# Reading a minibinder's interface with CheR

The starting design is a 78-residue minibinder that lays its second and third helices against the chemotaxis protein methyltransferase CheR from Gemmataceae, possibly a single domain of it.

Target: MSPGPVTLRVLVVDDNRDAADTLADLLRLYGADVRACYSAETALAQLGTFDFQAAILDIHMPGVDGCELAQRLRAATPARLLLVALTGVSDDAARRRTAEAGFDLHLTKASASDILVAALAAFGRWLVENRPADDHHFDDTSRAPN

Starting design: MKDKVTKEEIEKYKKKVEEKYKKGGKNKSKESLKATLEAFESFKITFEVRKKSPNENDRRRAMSYPAEIMKEIYELLQ

Co-folded model of the target and the binder:
Amino acid sequence: MSPGPVTLRVLVVDDNRDAADTLADLLRLYGADVRACYSAETALAQLGTFDFQAAILDIHMPGVDGCELAQRLRAATPARLLLVALTGVSDDAARRRTAEAGFDLHLTKASASDILVAALAAFGRWLVENRPADDHHFDDTSRAPN
Amino acid sequence: MKDKVTKEEIEKYKKKVEEKYKKGGKNKSKESLKATLEAFESFKITFEVRKKSPNENDRRRAMSYPAEIMKEIYELLQ
């Protein structure tokens, strides 16, 4: 593996704190700016404060279903958000459910890290090469005319 | 739009991975090949779902960055 840097803002969501923190640390080693969240509610709160370009969700969390969380994130960012499901379930019905929820990629936790890093790196390059002309994000609202 | 080309790329990569997996690579190689095959099956299903979506953003997304991601994942096998 010869990964380029992962120059992305990434959200990691997993109610298992050790799993979330471990994945966040891995991605930071590749250069990502990562926020780890341990609930769907905390993850949704990031939409206004952290302009994340990718989100990696454990499907099985207490409370809000991970697929429901994905639907909400995709609705908020329809085109320029990479959504990855991490799960222990790998049958085709599960893959169809996550695809319908708005996930781009469905990975098992056991084998995911090289593939995940590659996916994020490739998406980051795609974002640079395909910037929207009129919906460019900024750190503040100084360019928003009324 | 290169819709047909993207679909063909998914199947091409998936077949290459399946051939390597069926040949029974080394222990580490076999685990890596299995994970890659599962990722490509995920891309295939996602493409099918999104291409048929009534939402235009879903259809546009299906034809955008997934191809670049699949290429990068395939390069892990090289």

Binder helix 2 runs along the target's helical stretch from D92 to E100 and the strand around H106. Helix 3 reaches the target's P78, L82 and D104 and the helix spanning D114 to W126. All structures and effects here come from comparing computer-predicted interfaces, and none was measured. Each mutant is built on the best design so far and compared with it. Swaps are always in the binder and carry forward only when the mutant improves the prediction.

1. What happens with E38M and E41I, when E38 only grazes CheR and E41 rests against the target's R95, near the like-charged D92? The mutant is predicted to bind more weakly. I41 makes no lasting contact and the binder's I45 loses its partners, so this polar edge may suit greasy side chains poorly.

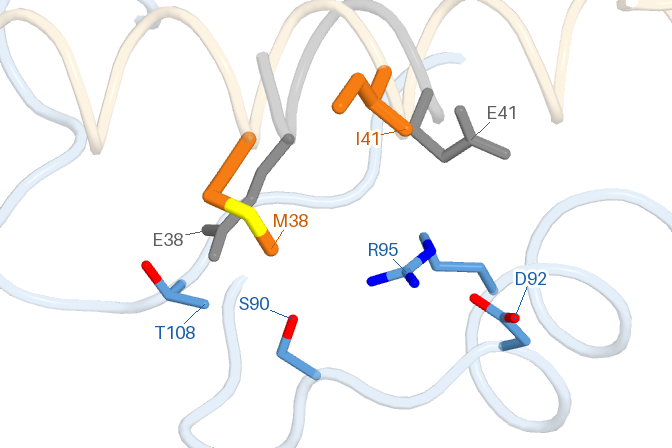
E38M and E41I near the target's D92 and R95, with old side chains gray, new ones orange and target residues blue. Here and below, any dashes link polar atoms that lie close in one sampled model; the text counts only contacts that most of the models share.

2. R61 bonds to the target's D104 and P78 backbone, while I69 nestles against the target's L82, A119 and A122. How do R61Q and I69D fare? They are computed to be highly unfavorable, with no reliable placement of the binder. Losing a salt bridge and burying a charge among nonpolar residues could each be responsible.

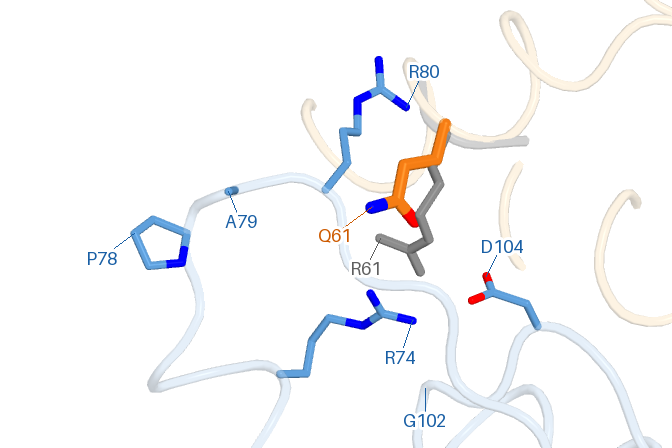
R61Q near the target's R74, P78 and D104.

3. F43 touches the target's L105, and I45 lies across the target's D92, R95 and R96. What do F43M and I45V do? The pair is predicted to be harmless, though no improvement. M43 still meets L105 and V45 keeps both arginines, suggesting that other nonpolar side chains can do these jobs.

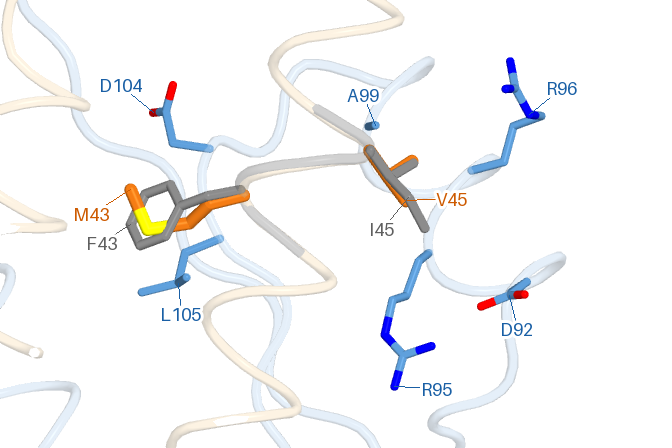
F43M and I45V with the target's R95, R96 and L105.

4. What follows from E41P, I45E and E72V, given that E41 and I45 adjoin the target's D92 and R95, and E72 pairs with the target's R125? Predicted binding is far weaker, and the model cannot dock the mutant with confidence. A proline within a helix, an acid beside D92 and a lost salt bridge are all plausible causes.

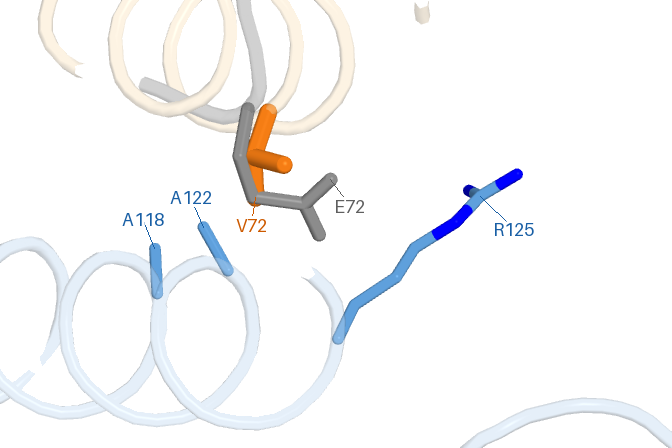
E72V beside the target's A118, A122 and R125.

5. M1 has no steady partner, T36 skims the target's I115, and S42 hydrogen-bonds to the target's H106 backbone. What comes of M1N, T36I and S42N? This mutant is predicted to bind more tightly and becomes the best design so far. I36 settles against I115, while N42 keeps the backbone bond and adds the target's L105. Fuller packing may outweigh the loss of R61's salt bridge, though no single swap can be credited.

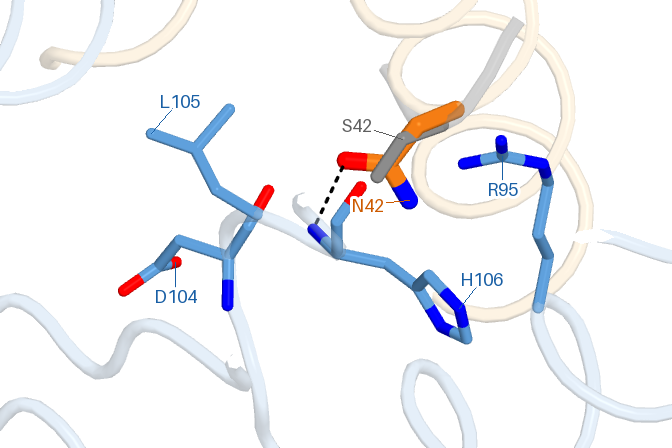
S42N beside the target's L105 and H106.

6. V49 covers the target's A99 and E100, and R61 contacts the target's R74, P78 and A79. What is the effect of V49S and R61L? Together they are predicted to be very harmful. S49 loses touch with CheR, and L61 moves to the target's W126. Serine is probably too small for its patch, and leucine cannot make arginine's hydrogen bond.

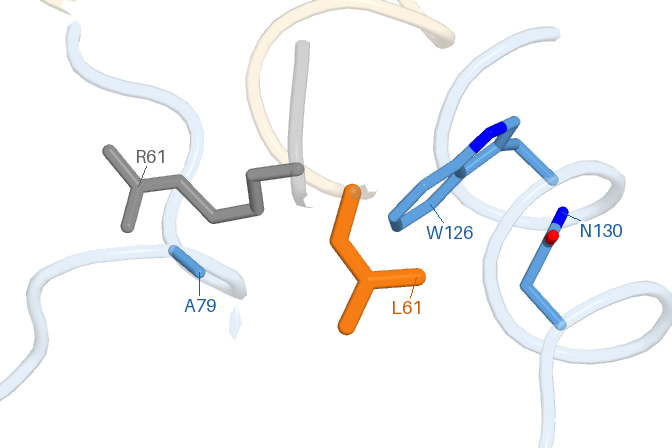
R61L with the target's A79 and W126, the old binder overlaid on the new pose.

7. Neither D3 nor G24, both in loops, holds a contact with CheR. How does the design respond to D3N and G24A? The swaps are computed to be favorable, and both are kept. They stay off the interface, but R61 regains the target's D104 and Y65 bonds to the target's R74. Any link to these distant swaps is unexplained.

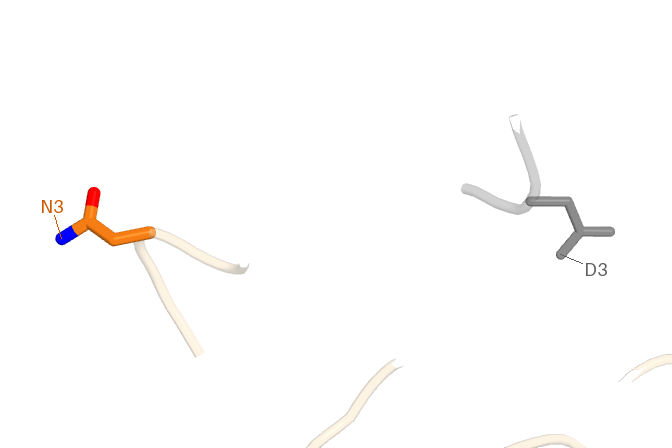
D3N, with the old binder overlaid on the new pose and no target residue close enough to draw.

8. T46 and V49 both lean on the target's A99, with V49 also reaching E100. What do T46V and V49Q bring? The model predicts weaker binding. Both still touch A99, and Q49 bonds to the E100 backbone, but the binder's E48 loses its salt bridge to the target's R96. The new bond may not repay disturbance nearby.

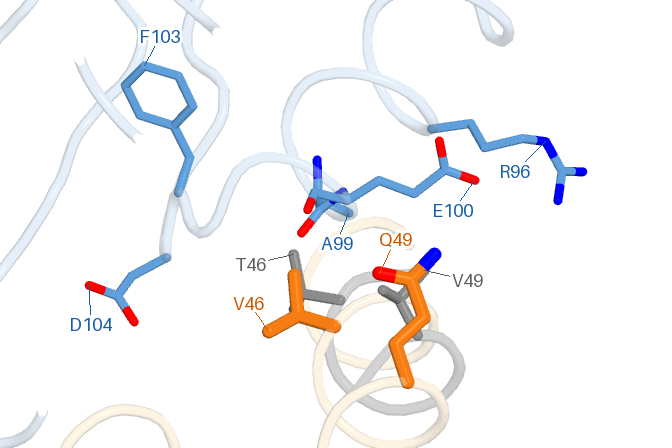
T46V and V49Q facing the target's R96, A99 and E100.

9. What about T46E and Y65H, where T46 meets the target's A99, and Y65 lies against L82, F123 and W126 of CheR while bonding to its R74, D104 and L81 backbone? The mutant is predicted to bind much more weakly. H65 keeps D104 and the aromatic partners but loses R74, L81 and L82, perhaps for lack of reach. E46 stays on A99, and its charge near D104 could add to the cost.

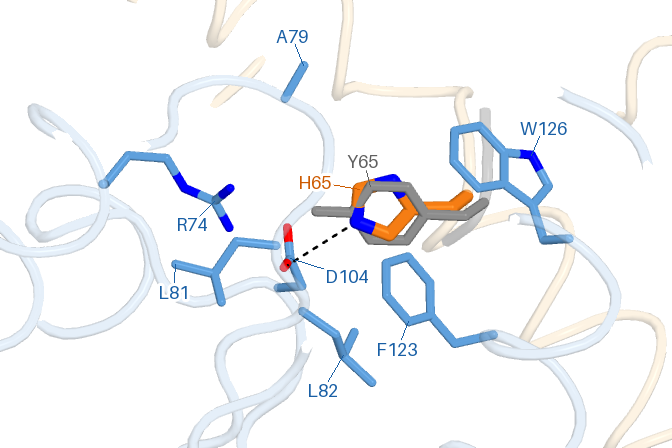
Y65H among the target's R74, L81, L82, D104, F123 and W126.

10. N57 rests on the target's P78, and T46 on the target's A99. How do T46L and N57G turn out? The computed effect is strongly unfavorable. G57 gives up P78 and may loosen its helix. L46 gains the target's L105, yet E48's salt bridge disappears, hinting that extra bulk displaces its neighbors.

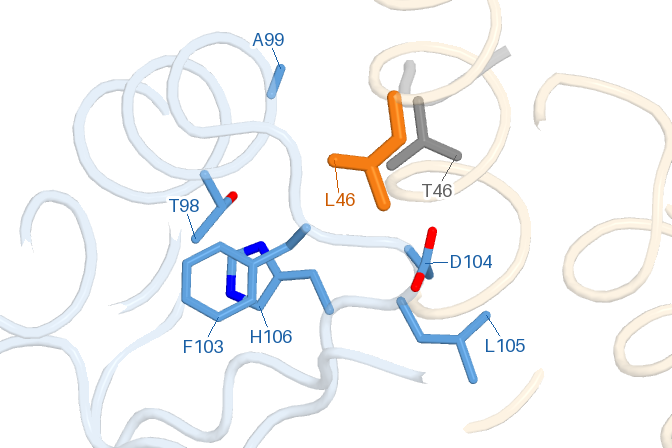
T46L near the target's A99, D104 and L105.

11. A39 and A67 now lack steady partners, whereas V49 sits on the target's A99 and E100. What results from A39Q, V49Q and A67M? The combination is predicted to be harmful. Q39 bonds to the target's H106 backbone and touches L107 and I115, while M67 contacts nothing. Q49 merely brushes CheR and I45 loses contacts, so the cost may lie along that part of helix 2.

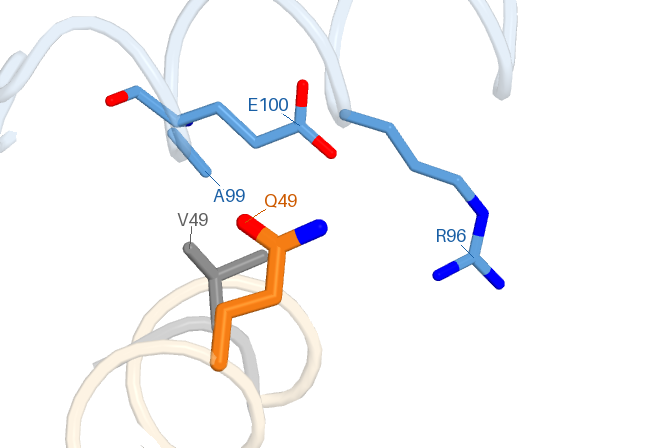
V49Q opposite the target's R96, A99 and E100.

12. K4 and E38 only graze CheR, while I69 fits against the target's L82, L105 and A119. Where do K4L, E38M and I69V leave the design? Binding is predicted to be far weaker. L4 and M38 offer almost no contact. V69 trades both leucines for the target's A122 and F123, and Y65 lets go of the target's D104. The shorter side chain may let helix 3 slip.

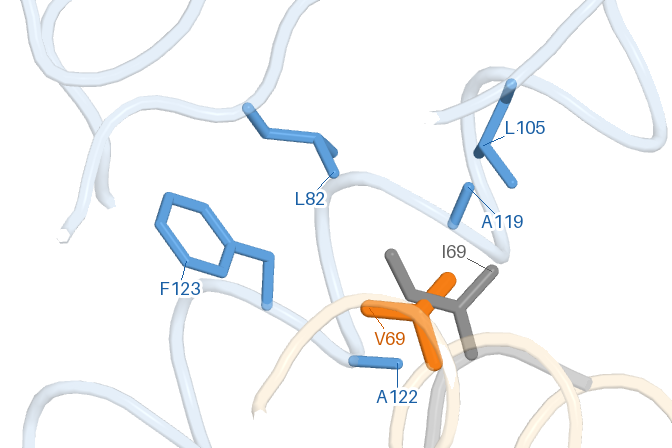
I69V amid the target's L82, L105, A119, A122 and F123.

13. What do T46L and E72D change, with T46 on the target's A99 and E72 spanning the target's A118, A122 and R125? This pair is computed to be unfavorable. D72 holds the R125 salt bridge but no longer reaches A118. L46 touches more of CheR, but again the binder's I45, E48 and R50 shed contacts, which suggests crowding.

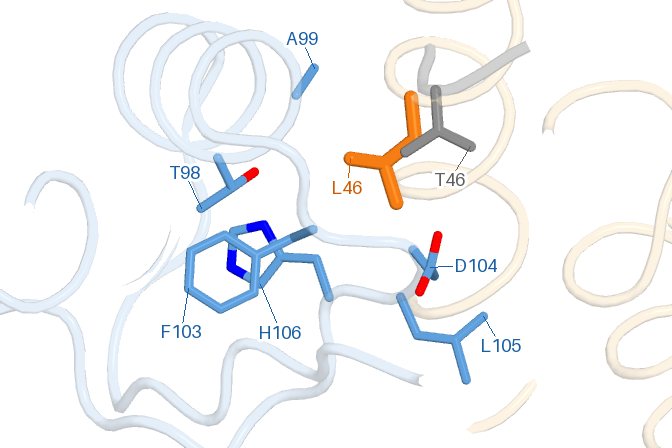
L46 from the T46L swap, with the target's T98, A99 and L105.

14. Neither A39 nor K44 has a lasting hold on CheR. What happens with A39Q and K44R? Tighter binding is predicted, making this the best design so far. Q39 bonds to the target's H106 backbone and lies against L107 and I115, while R44 just brushes the target's D92. Q39 made the same contacts in mutant 11, so it looks useful when V49 is retained, though it was never tried alone.

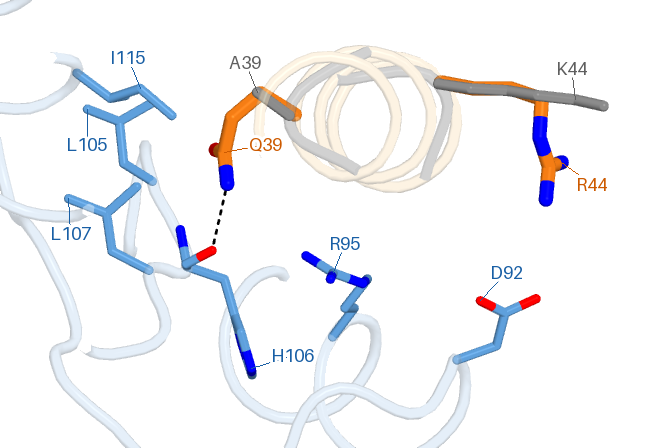
A39Q and K44R with the target's D92, H106, L107 and I115.

15. V49 contacts the target's A99 and E100, and E68 lightly touches the target's A122 and W126. How do V49Y and E68P play out? They are predicted to be severely harmful. Y49 adds a hydrogen bond to E100, but R61 loses the target's D104. P68 may distort helix 3, and the large ring could also fit poorly.

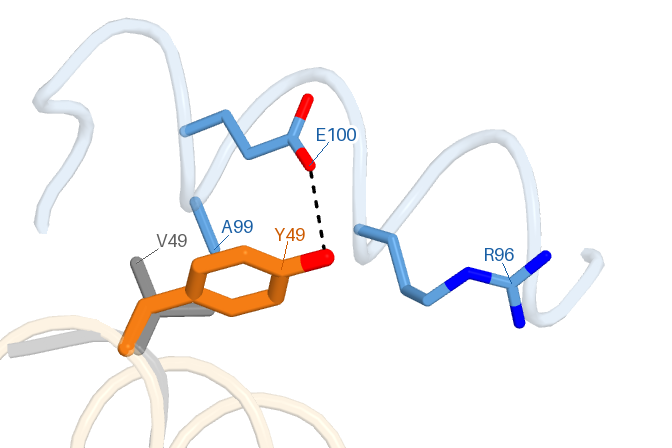
V49Y against the target's A99 and E100.

16. E38 now forms a salt bridge with the target's R95, and E41 remains near the target's D92. What is the result of E38F and E41P? The mutant is predicted to bind far more weakly, with no trustworthy bound arrangement. As in mutant 4, proline may disrupt helix 2, and phenylalanine cannot replace the charge pair.

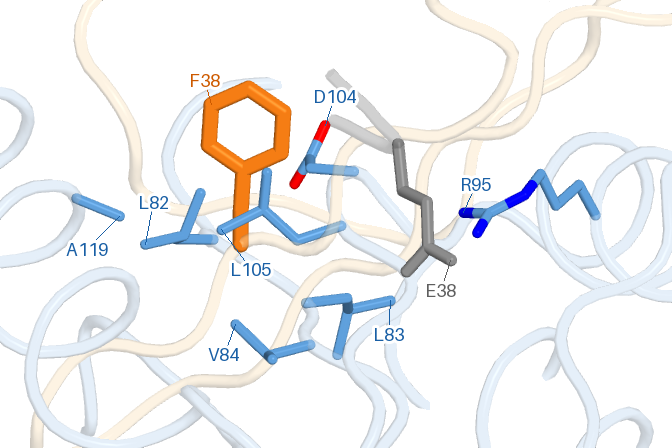
E38F with the target's R95, D104 and L105, the mutant overlaid on the earlier design's pose.

17. What follows when V49Q alters the residue on the target's A99 and E100, and P54G alters a loop residue with no partner? The swaps are computed to be unfavorable. Q49 keeps both contacts and bonds to the E100 backbone, while I45 loses the target's D92. The contacts explain little here, though glycine may make the loop too flexible.

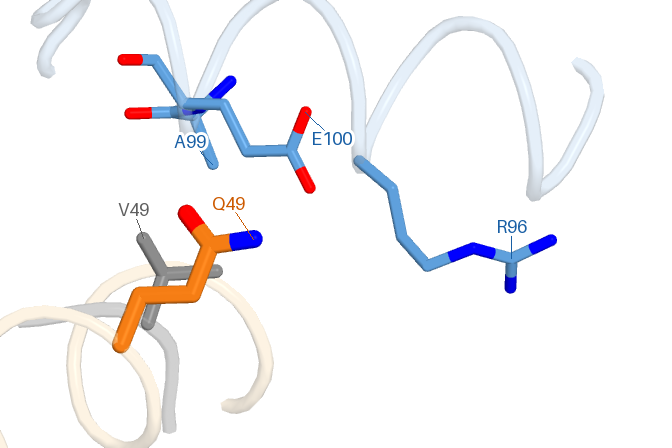
V49Q alongside the target's A99 and E100.

18. T46 and V49 share the target's A99, and N57 touches the target's P78. What do T46V, V49Q and N57E do together? Predicted binding is essentially unchanged, so the swaps are not kept. Q49 bonds to the target's E100 backbone and E57 adds the target's A79, perhaps offsetting the contacts that R50 and R61 lose with the target's D104.

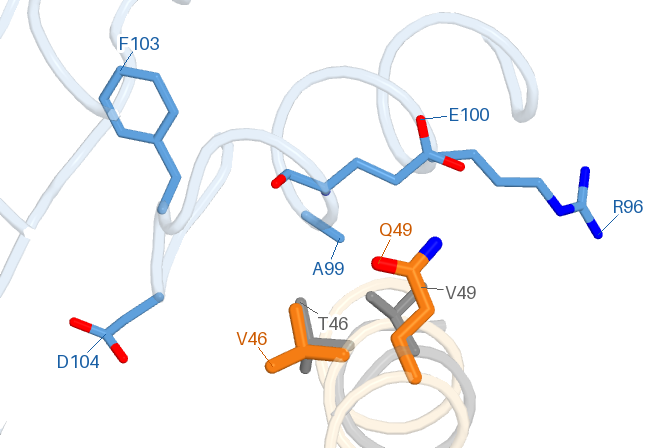
T46V and V49Q near the target's A99, E100 and D104.

19. K16 in helix 1 makes no steady contact, while T46 and V49 meet the target's A99. How does K16E fare alongside T46V and V49Q? The trio is predicted to be very harmful. V46 and Q49 sit as in mutant 18, but Q39 loses the target's L107 and I115. E16 stays clear of CheR and N57E is absent, so the cause of so large a drop is uncertain.

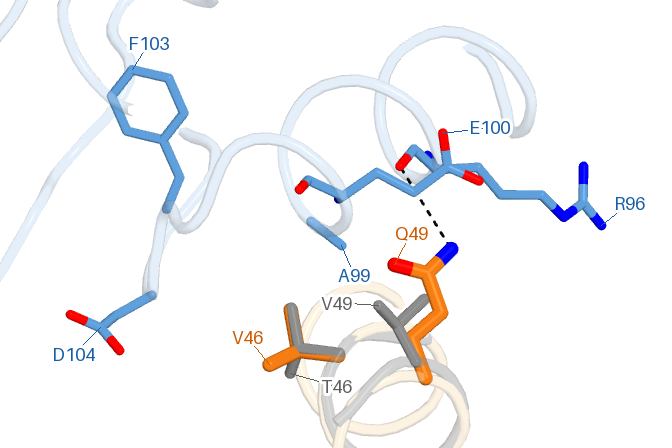
T46V and V49Q by the target's R96, A99 and E100.

The overall best is mutant 14, carrying M1N, D3N, G24A, T36I, A39Q, S42N and K44R. Its modelled interface is confident, and it is predicted to bind much more tightly than the start.

Final design: NKNKVTKEEIEKYKKKVEEKYKKAGKNKSKESLKAILEQFENFRITFEVRKKSPNENDRRRAMSYPAEIMKEIYELLQ

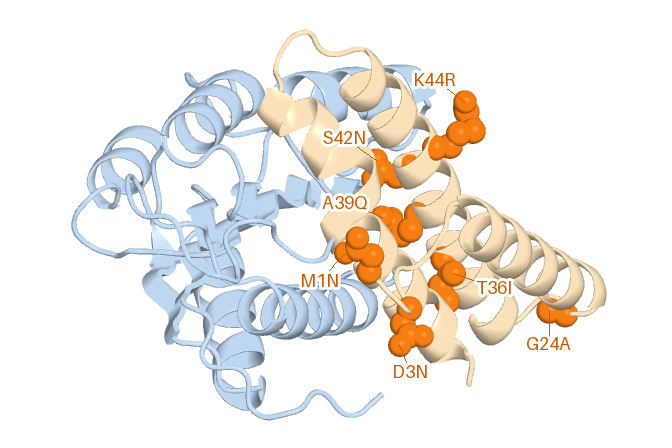
The final complex, with CheR pale blue, the binder pale orange and side chains that differ from the start as orange spheres.

On helix 3, the predictions favor nonpolar I69, I73 and L76 against the target's L82 and its I115 to A119 stretch. They also favor a large, hydrogen-bonding aromatic, Y65, between the target's D104 and W126. Charged residues flank this core: R61, like R50 from helix 2, pairs with the target's D104, and E72 with the target's R125.

On helix 2, the predictions favor amides at 39 and 42, which bond to the target's backbone at H106 and D104 in the final model. Modestly sized side chains at 45, 46 and 49 suit the target's R95 to E100 surface, and the acids E38 and E48 meet the target's R95 and R96.

Since swaps always came in groups, the cautions are inferences. The predictions argue against helical prolines, a charged or smaller residue at 69, bulk at 46, and replacing R61, Y65 or V49. They also disfavor new hydrogen bonds or packing gained at the expense of neighboring contacts.